Point mutations in a nanobody modelled against archaeal ribosomal protein uL29

The starting design was a 124-residue nanobody (VHH) modelled on the large ribosomal subunit protein uL29 from Archaea, where it lay across an acidic helical surface and the adjoining N-terminal segment.

Target sequence: MAILHVDEIRDMTAAEREVELEQLETELLNEKAVLAAGGAPENPGRIGELKRTIARVKTIQREEGDFDE

Starting design: QVQLQESGGGLVQAGGSLRLSCAASEHTYRVRLMGWFRQAPGKEREFVAAIHWFLGRTYYADSVKGRFTISRDNAKRTQYLQMSSLKPEDTAVYYCAAAEIYRGYTDEDDYIYWGQGTQVTVSS

Modelled complex:
């Protein structure tokens, strides 16, 4: 199950997509840190979903022209 | 593991106000939505309000729009439901809930963390 649905990402403003991207990358860092410390993942598929979601947000940022000023 | 604890429920007269709080124990970096659902005796649990944890966008059921206000304080890992102009039909057990995904806000199946519920009783 995707963490953010495409429709929700497209409905965000450029600033909102940046906030979500920052939070997604923070979450990914925390999940990787748990694994590096020898912890068991609470949700084994979460890291993969985070990576896909980050890529999707970045793709949509380009499609929506977030950086066009 | 996120654990949710509600507080602030009680008995209030019609037209009155209550403020519900919901504190999360840890790990809100995974949480995308916080929300409130309610269940009156003999009825299905229904959506009341939600807030996007990071973006701050708020959503309300039509039956409470204009009377209820949801807010959050990320630093305290707490969300709040300010209820005003309360009516007897608002009487219910109110549940705090949280979701790790955002694909809409009204589907209770998306909310995977739930509090134990707090009773709100509005007398006439």
């Amino acid at each position: 199950m995707a963490i953010l649905h495409v429709d929700e990402i497209r409905d965000m403003t450029a600033a909102e997509r940046e906030v979500e991207l920052e939070q997604l990358e923070t979450e990914l860092l925390n999940e990787k840190a748990v694994l590096a410390a020898g912890g068991a993942p609470e949700n084994p598929g979460r890291i993969g979903e985070l990576k896909r979601t980050i890529a999707r947000v970045k793709t949509i940022q380009r499609e929506e022209g977030d950086f066009d000023e | 593991q996120v654990q949710l604890q509600e507080s602030g429920g009680g008995l209030v007269q019609a037209g009155g106000s209550l403020r519900l709080s919901c504190a999360a124990s840890e790990h809100t970096y995974r949480v995308r939505l916080m929300g409130w659902f309610r269940q009156a005796p003999g009825k299905e649990r229904e959506f009341v309000a939600a807030i996007h944890w990071f973006l701050g966008r708020t959503y309300y059921a039509d039956s409470v729009k204009g009377r209820f206000t949801i807010s959050r304080d990320n630093a305290k890992r707490t969300q709040y439901l300010q209820m005003s102009s309360l009516k007897p039909e608002d009487t219910a057990v109110y549940y705090c809930a949280a979701a790790e995904i955002y694909r809409g806000y009204t589907d209770e199946d998306d909310y995977i963390y739930w509090g134990q519920g707090t009773q709100v009783t509005v007398s006439s």

Numbering is sequential along each chain and follows no antibody scheme; residues belong to the binder unless marked as the target's. In CDR1, Arg30 formed salt bridges with target Glu31 and Glu42, and Arg32 with target Glu20 and Glu27. In CDR2, Phe54 and Leu55 rested on a target helix, while Arg57 paired with target Asp11 and Glu16. CDR3 ran along the target's N-terminus, and its Glu100 paired with target Arg46.

All structures and effects on binding were computed from predictions of the interface, and none was measured. Each candidate was made from the best design so far, called the parent.

(1) The Ile101→Tyr variant, modelled in complex with the target, was seemingly a weaker binder. In CDR3, Ile101 had packed against target Met1 and Ile3, whereas the variant could not be placed reliably. This small hydrophobic patch may suit an aliphatic side chain better than a bulky phenol. The parent was kept.

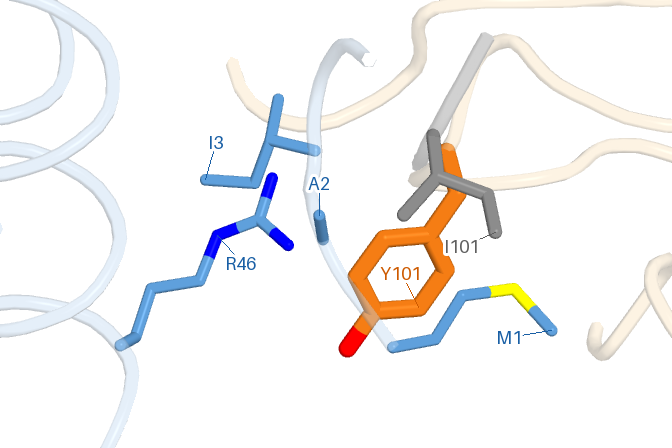
Ile101→Tyr beside target Met1, Ala2, Ile3 and Arg46, with the old side chain gray, the new one orange and target residues blue. Only one of the repeated predictions is pictured each time, with dashes for its possible hydrogen bonds; the description keeps to bonds found in a majority of the models.

(2) Against the parent, Tyr29→Ala/Glu100→Val was predicted to give a far poorer binder and was discarded. Tyr29 had covered target Glu27 and Asn30, and Glu100 had held target Arg46 through a salt bridge and a backbone hydrogen bond. No dependable pose remained, and the loss of either the ring or the charge could have been responsible.

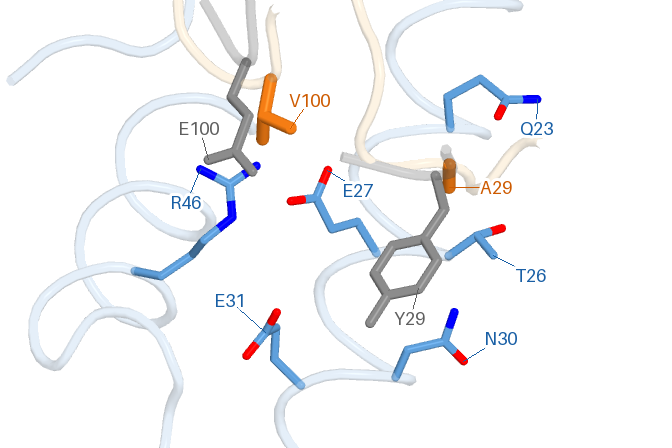
Tyr29→Ala/Glu100→Val with target residues including Glu27, Asn30 and Arg46.

(3) Carrying Arg32→Met/Arg57→Ser, the nanobody was expected to bind far more weakly than the parent, which was retained. Both arginines had paired with target carboxylates, which neutral side chains cannot do, and the candidate's position became uncertain. Charge complementarity probably mattered, although the two sites were not separated here.

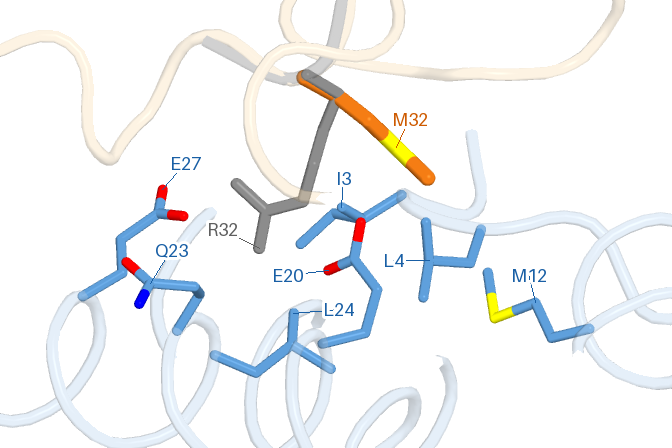
Arg32→Met laid onto the parent's pose, near target Ile3, Glu20, Leu24 and Glu27.

(4) Arg30→Asn/Leu55→Val likely favored complex formation, as modelled, and became the parent. Asn30 exchanged the arginine's salt bridges for a hydrogen bond to target Glu42, while keeping its contacts with target Glu27 and Arg46. Leu55 had touched target Met12, Glu16, Val19 and Glu20; valine reached only Glu16. Tyr102 also shifted toward target Glu20 and away from target His5, Glu8 and Met12. These contacts did not readily explain the gain.

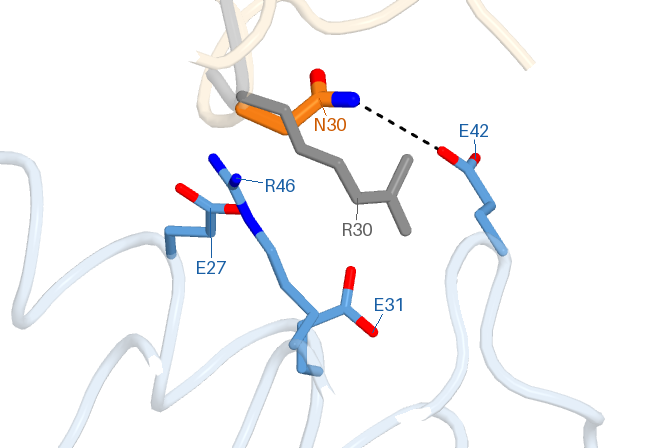
Arg30→Asn with target Glu27, Glu31, Glu42 and Arg46.

(5) The His27→Met/Arg103→Met variant appeared to be a much weaker binder when modelled and was dropped. His27 had only grazed target Glu42, but Arg103 had lain against target His5 and formed salt bridges with target Asp7 and Glu8. The candidate had no reliable placement. Loss of the arginine was the likelier cause, though it was not tested alone.

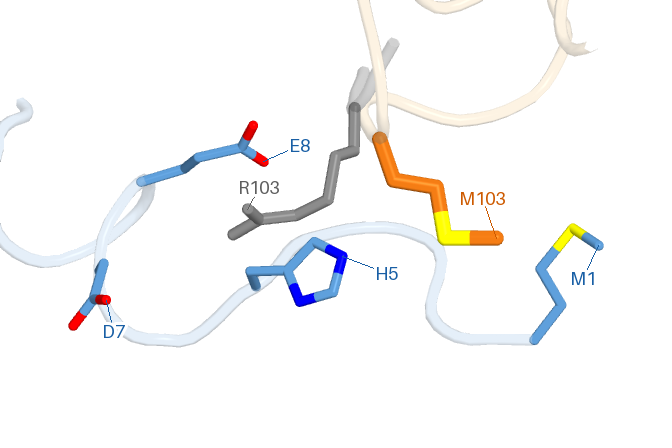
Arg103→Met with target Met1, His5, Asp7 and Glu8.

(6) Relative to the parent, His52→Met/Thr106→Pro was predicted to give a better binder, and both mutations were carried forward. Neither old residue had steadily touched the target in the parent. Met52 in CDR2 now brushed target Met12 and Glu20, while Pro106 in CDR3 made no lasting contact. Arg32 gained packing on target Leu24 and Val55 on target Glu20, and Tyr102 returned from target Glu20 to Glu8. An indirect effect on loop shape was plausible, from either mutation.

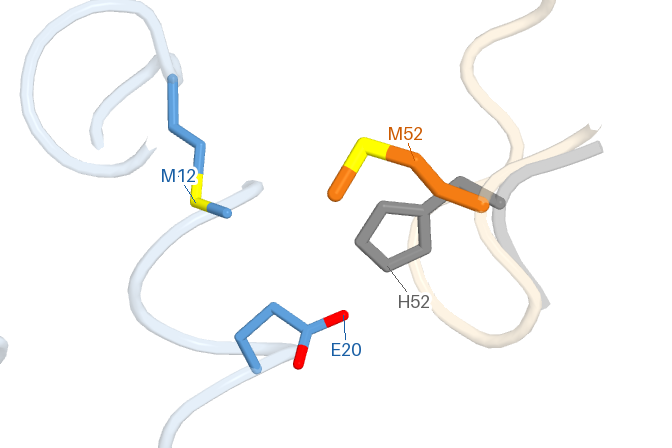
His52→Met with target Met12 and Glu20.

(7) Carrying Tyr29→Gln, the nanobody was predicted to bind about as well as the parent, which stayed in place. The ring had rested on target Glu27 and Asn30; glutamine lay against target Thr26 and Glu27 and hydrogen-bonded to target Gln23. The new polar contacts may have offset the lost aromatic packing.

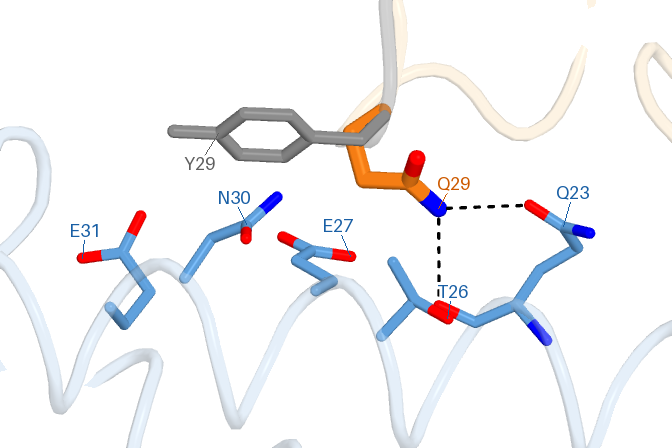
Tyr29→Gln with target Gln23, Thr26, Glu27, Asn30 and Glu31.

(8) Phe54→Ser/Arg57→Tyr was computed to disfavor complex formation strongly and was not kept. Phe54 had packed against target Gln23, and Arg57 had bonded to the target Asp11 backbone and paired with target Glu16. With that ring and that charge both gone from CDR2, no trustworthy pose emerged.

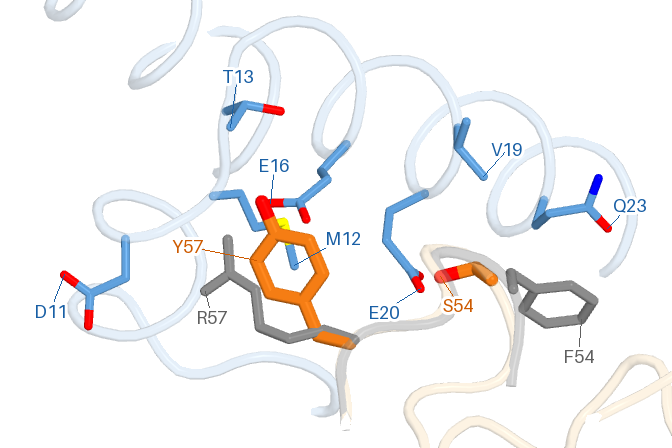
Phe54→Ser/Arg57→Tyr laid onto the parent's pose, near target Asp11, Glu16 and Gln23.

(9) The Val55→Lys/Gly104→Lys variant, modelled on the target, seemed a far weaker binder and was rejected. Lys55 touched target Met12 and Glu16, where valine had touched Glu16 and Glu20. Lys104, like glycine, scarcely reached target Glu8. Among other shifts, Arg32 left target Leu24 and Arg57 lost its hydrogen bond to target Asp11. Neither lysine formed a salt bridge, suggesting that positive charge needs suitable placement even on an acidic surface.

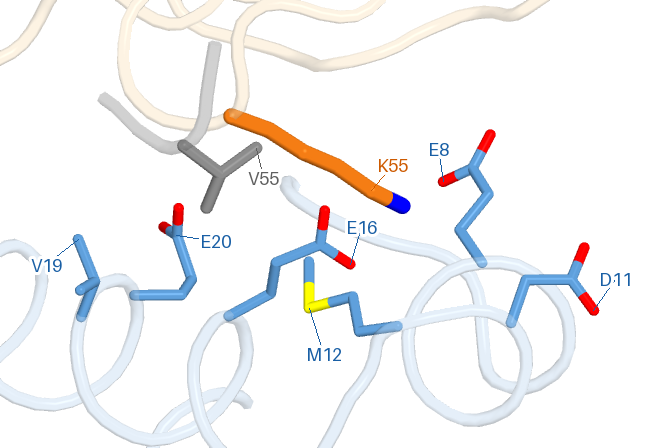
Val55→Lys with target residues including Met12, Glu16 and Glu20.

(10) Against the parent, Asn30→Arg/Val55→Leu was predicted to leave a far poorer binder, so the reversion was discarded. Arg30 regained salt bridges with target Glu31 and Glu42, and Leu55 again reached target Met12 and Val19, while Arg32 lost contact with target Leu24. As in candidate 4, the more extensive contacts belonged to the less favored pair.

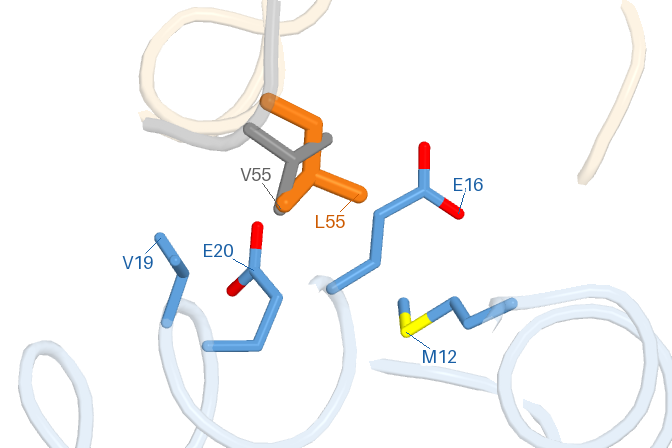
Val55→Leu with target Met12, Glu16, Val19 and Glu20.

(11) With Tyr102→Arg, the nanobody was expected to bind more weakly than the parent and was set aside. Arginine preserved the main-chain hydrogen bond with target Ile3 and the packing on target Leu4 and Glu8. It added a salt bridge to target Glu8, and Arg103 paired with target Asp7 and Glu8. The contacts did not account for the decline.

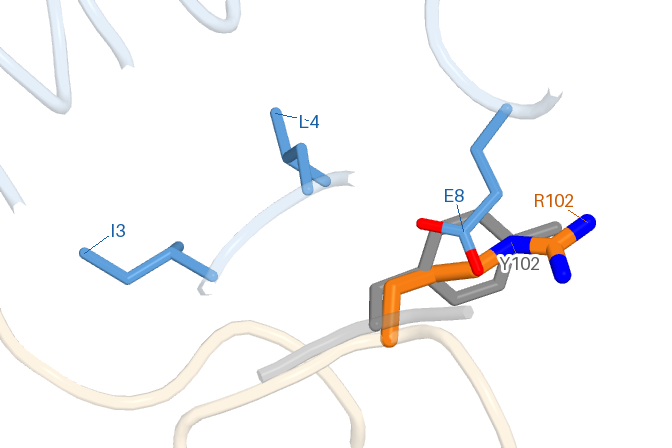
Tyr102→Arg with target Ile3, Leu4 and Glu8.

(12) Arg57→Ile likely disfavored complex formation, by a large predicted margin, and was not adopted. Isoleucine could replace neither the hydrogen bond to the target Asp11 backbone nor the salt bridge with target Glu16, and the pose became unreliable. This isolated the importance of Arg57, in agreement with candidates 3 and 8.

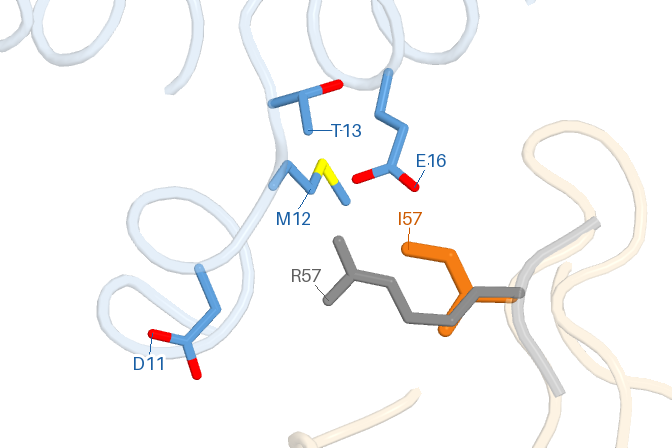
Arg57→Ile laid onto the parent's pose, near target Asp11, Met12, Thr13 and Glu16.

(13) The Val55→Leu variant was seemingly a far weaker binder in the modelled complex, and valine was retained. Val55 had sat against target Glu16 and Glu20, whereas this candidate could not be positioned with confidence. Together with candidates 4, 9 and 10, this suggested that a compact side chain seats CDR2 better against the helix.

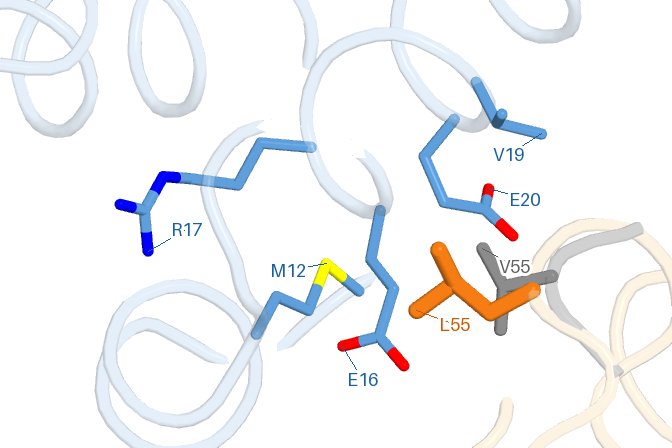
Val55→Leu laid onto the parent's pose, near target Met12, Glu16, Val19 and Glu20.

(14) Compared with the parent, Asn30→His/Arg32→Tyr was predicted to give a much poorer binder and was dropped. His30 still touched target Glu27 but lost the backbone hydrogen bond to target Arg46. Tyr32 kept the packing on target Ile3 and Leu24, but offered only a hydrogen bond to target Glu27 in place of salt bridges with Glu20 and Glu27. Packing alone was apparently insufficient.

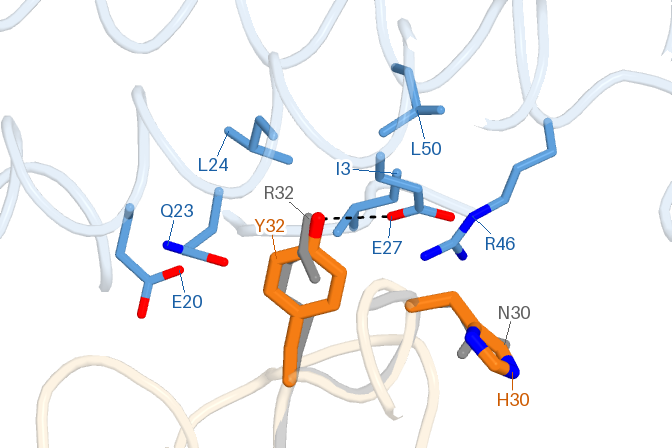
Asn30→His/Arg32→Tyr with target residues including Ile3, Glu20, Leu24, Glu27 and Arg46.

(15) Carrying Asn30→Arg/Phe54→Ile, the nanobody was computed to bind far more weakly, and the parent stood. Arg30 again paired with target Glu31 and Glu42, but also approached the like-charged target Arg46. Ile54 touched target Val19 and Glu20 in addition to Gln23, and Arg32 left target Leu24. Repulsion or loss of the aromatic ring may have outweighed the added contacts.

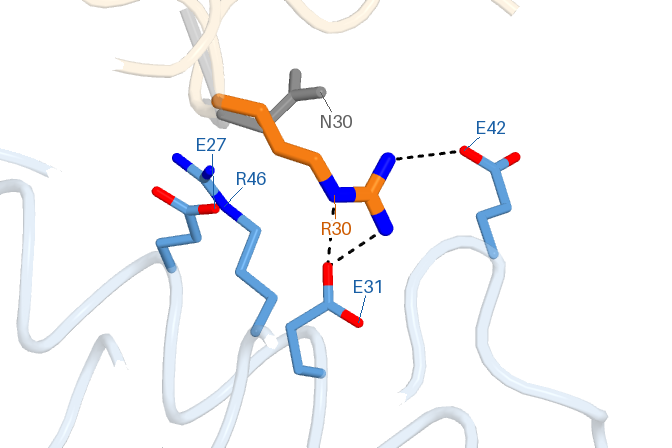
Asn30→Arg with target Glu27, Glu31, Glu42 and Arg46.

(16) Arg32→Asn was predicted to disfavor complex formation heavily and was rejected. Arg32 had packed against target Ile3 and Leu24 while bridging target Glu20 and Glu27; with asparagine, no convincing pose was found. Its length and charge probably served this site well despite the nearby target Arg46, consistent with candidates 3 and 14.

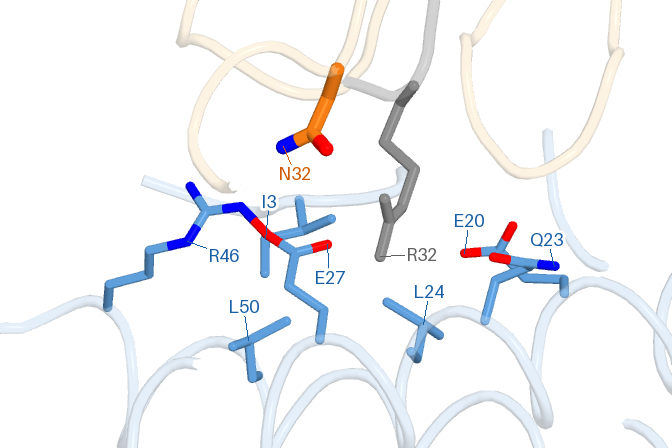
Arg32→Asn with target residues including Ile3, Glu20, Leu24 and Glu27.

(17) The Gly104→Leu variant, modelled in complex with the target, was seemingly a stronger binder and was kept. Glycine had hardly met target Glu8, whereas leucine packed against target Asp7, Glu8 and Asp11 and made a backbone hydrogen bond to Glu8. Arg103 gained hydrogen bonds to the backbone of target Ala2 and Ile3, although Val55 left target Glu20. Leucine probably covered the aliphatic parts of the acidic side chains and steadied CDR3.

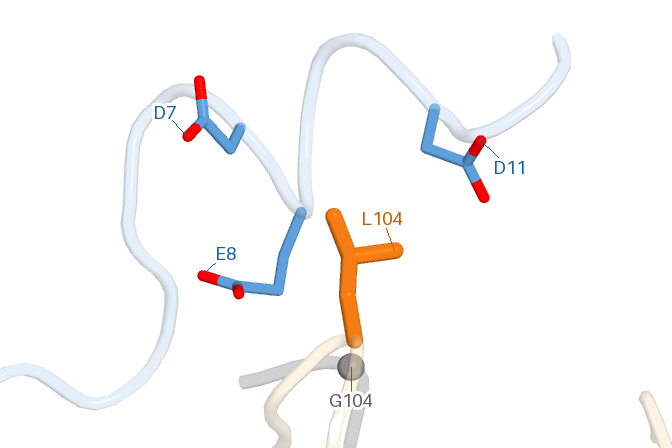
Gly104→Leu with target Asp7, Glu8 and Asp11.

Candidate 17 was the best design overall. It carried Arg30→Asn/His52→Met/Leu55→Val/Gly104→Leu/Thr106→Pro, had a confidently modelled interface and was predicted to bind far better than the starting design.

Final design: QVQLQESGGGLVQAGGSLRLSCAASEHTYNVRLMGWFRQAPGKEREFVAAIMWFVGRTYYADSVKGRFTISRDNAKRTQYLQMSSLKPEDTAVYYCAAAEIYRLYPDEDDYIYWGQGTQVTVSS

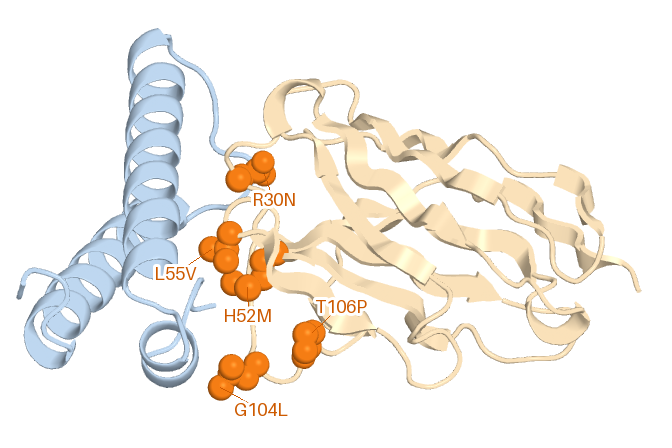
The final complex, with the target pale blue, the binder pale orange and side chains that differ from the start shown as orange spheres.

The predictions favored a binder anchored by Arg32 at target Glu20 and Glu27 and by Arg57 at target Asp11 and Glu16. Along the target's N-terminal region, they preferred aliphatic Ile101, aromatic Tyr102 and hydrophobic Leu104, and against the helix they preferred compact Val55. Asn30, Met52, Phe54, Glu100, Arg103 and Pro106 were supported only by paired mutations, while position 29 accepted tyrosine or glutamine. The changes to avoid were replacing the anchoring arginines with neutral residues, enlarging position 55, and adding positive charge simply because the target is acidic, since additional salt bridges repeatedly accompanied weaker predicted binding.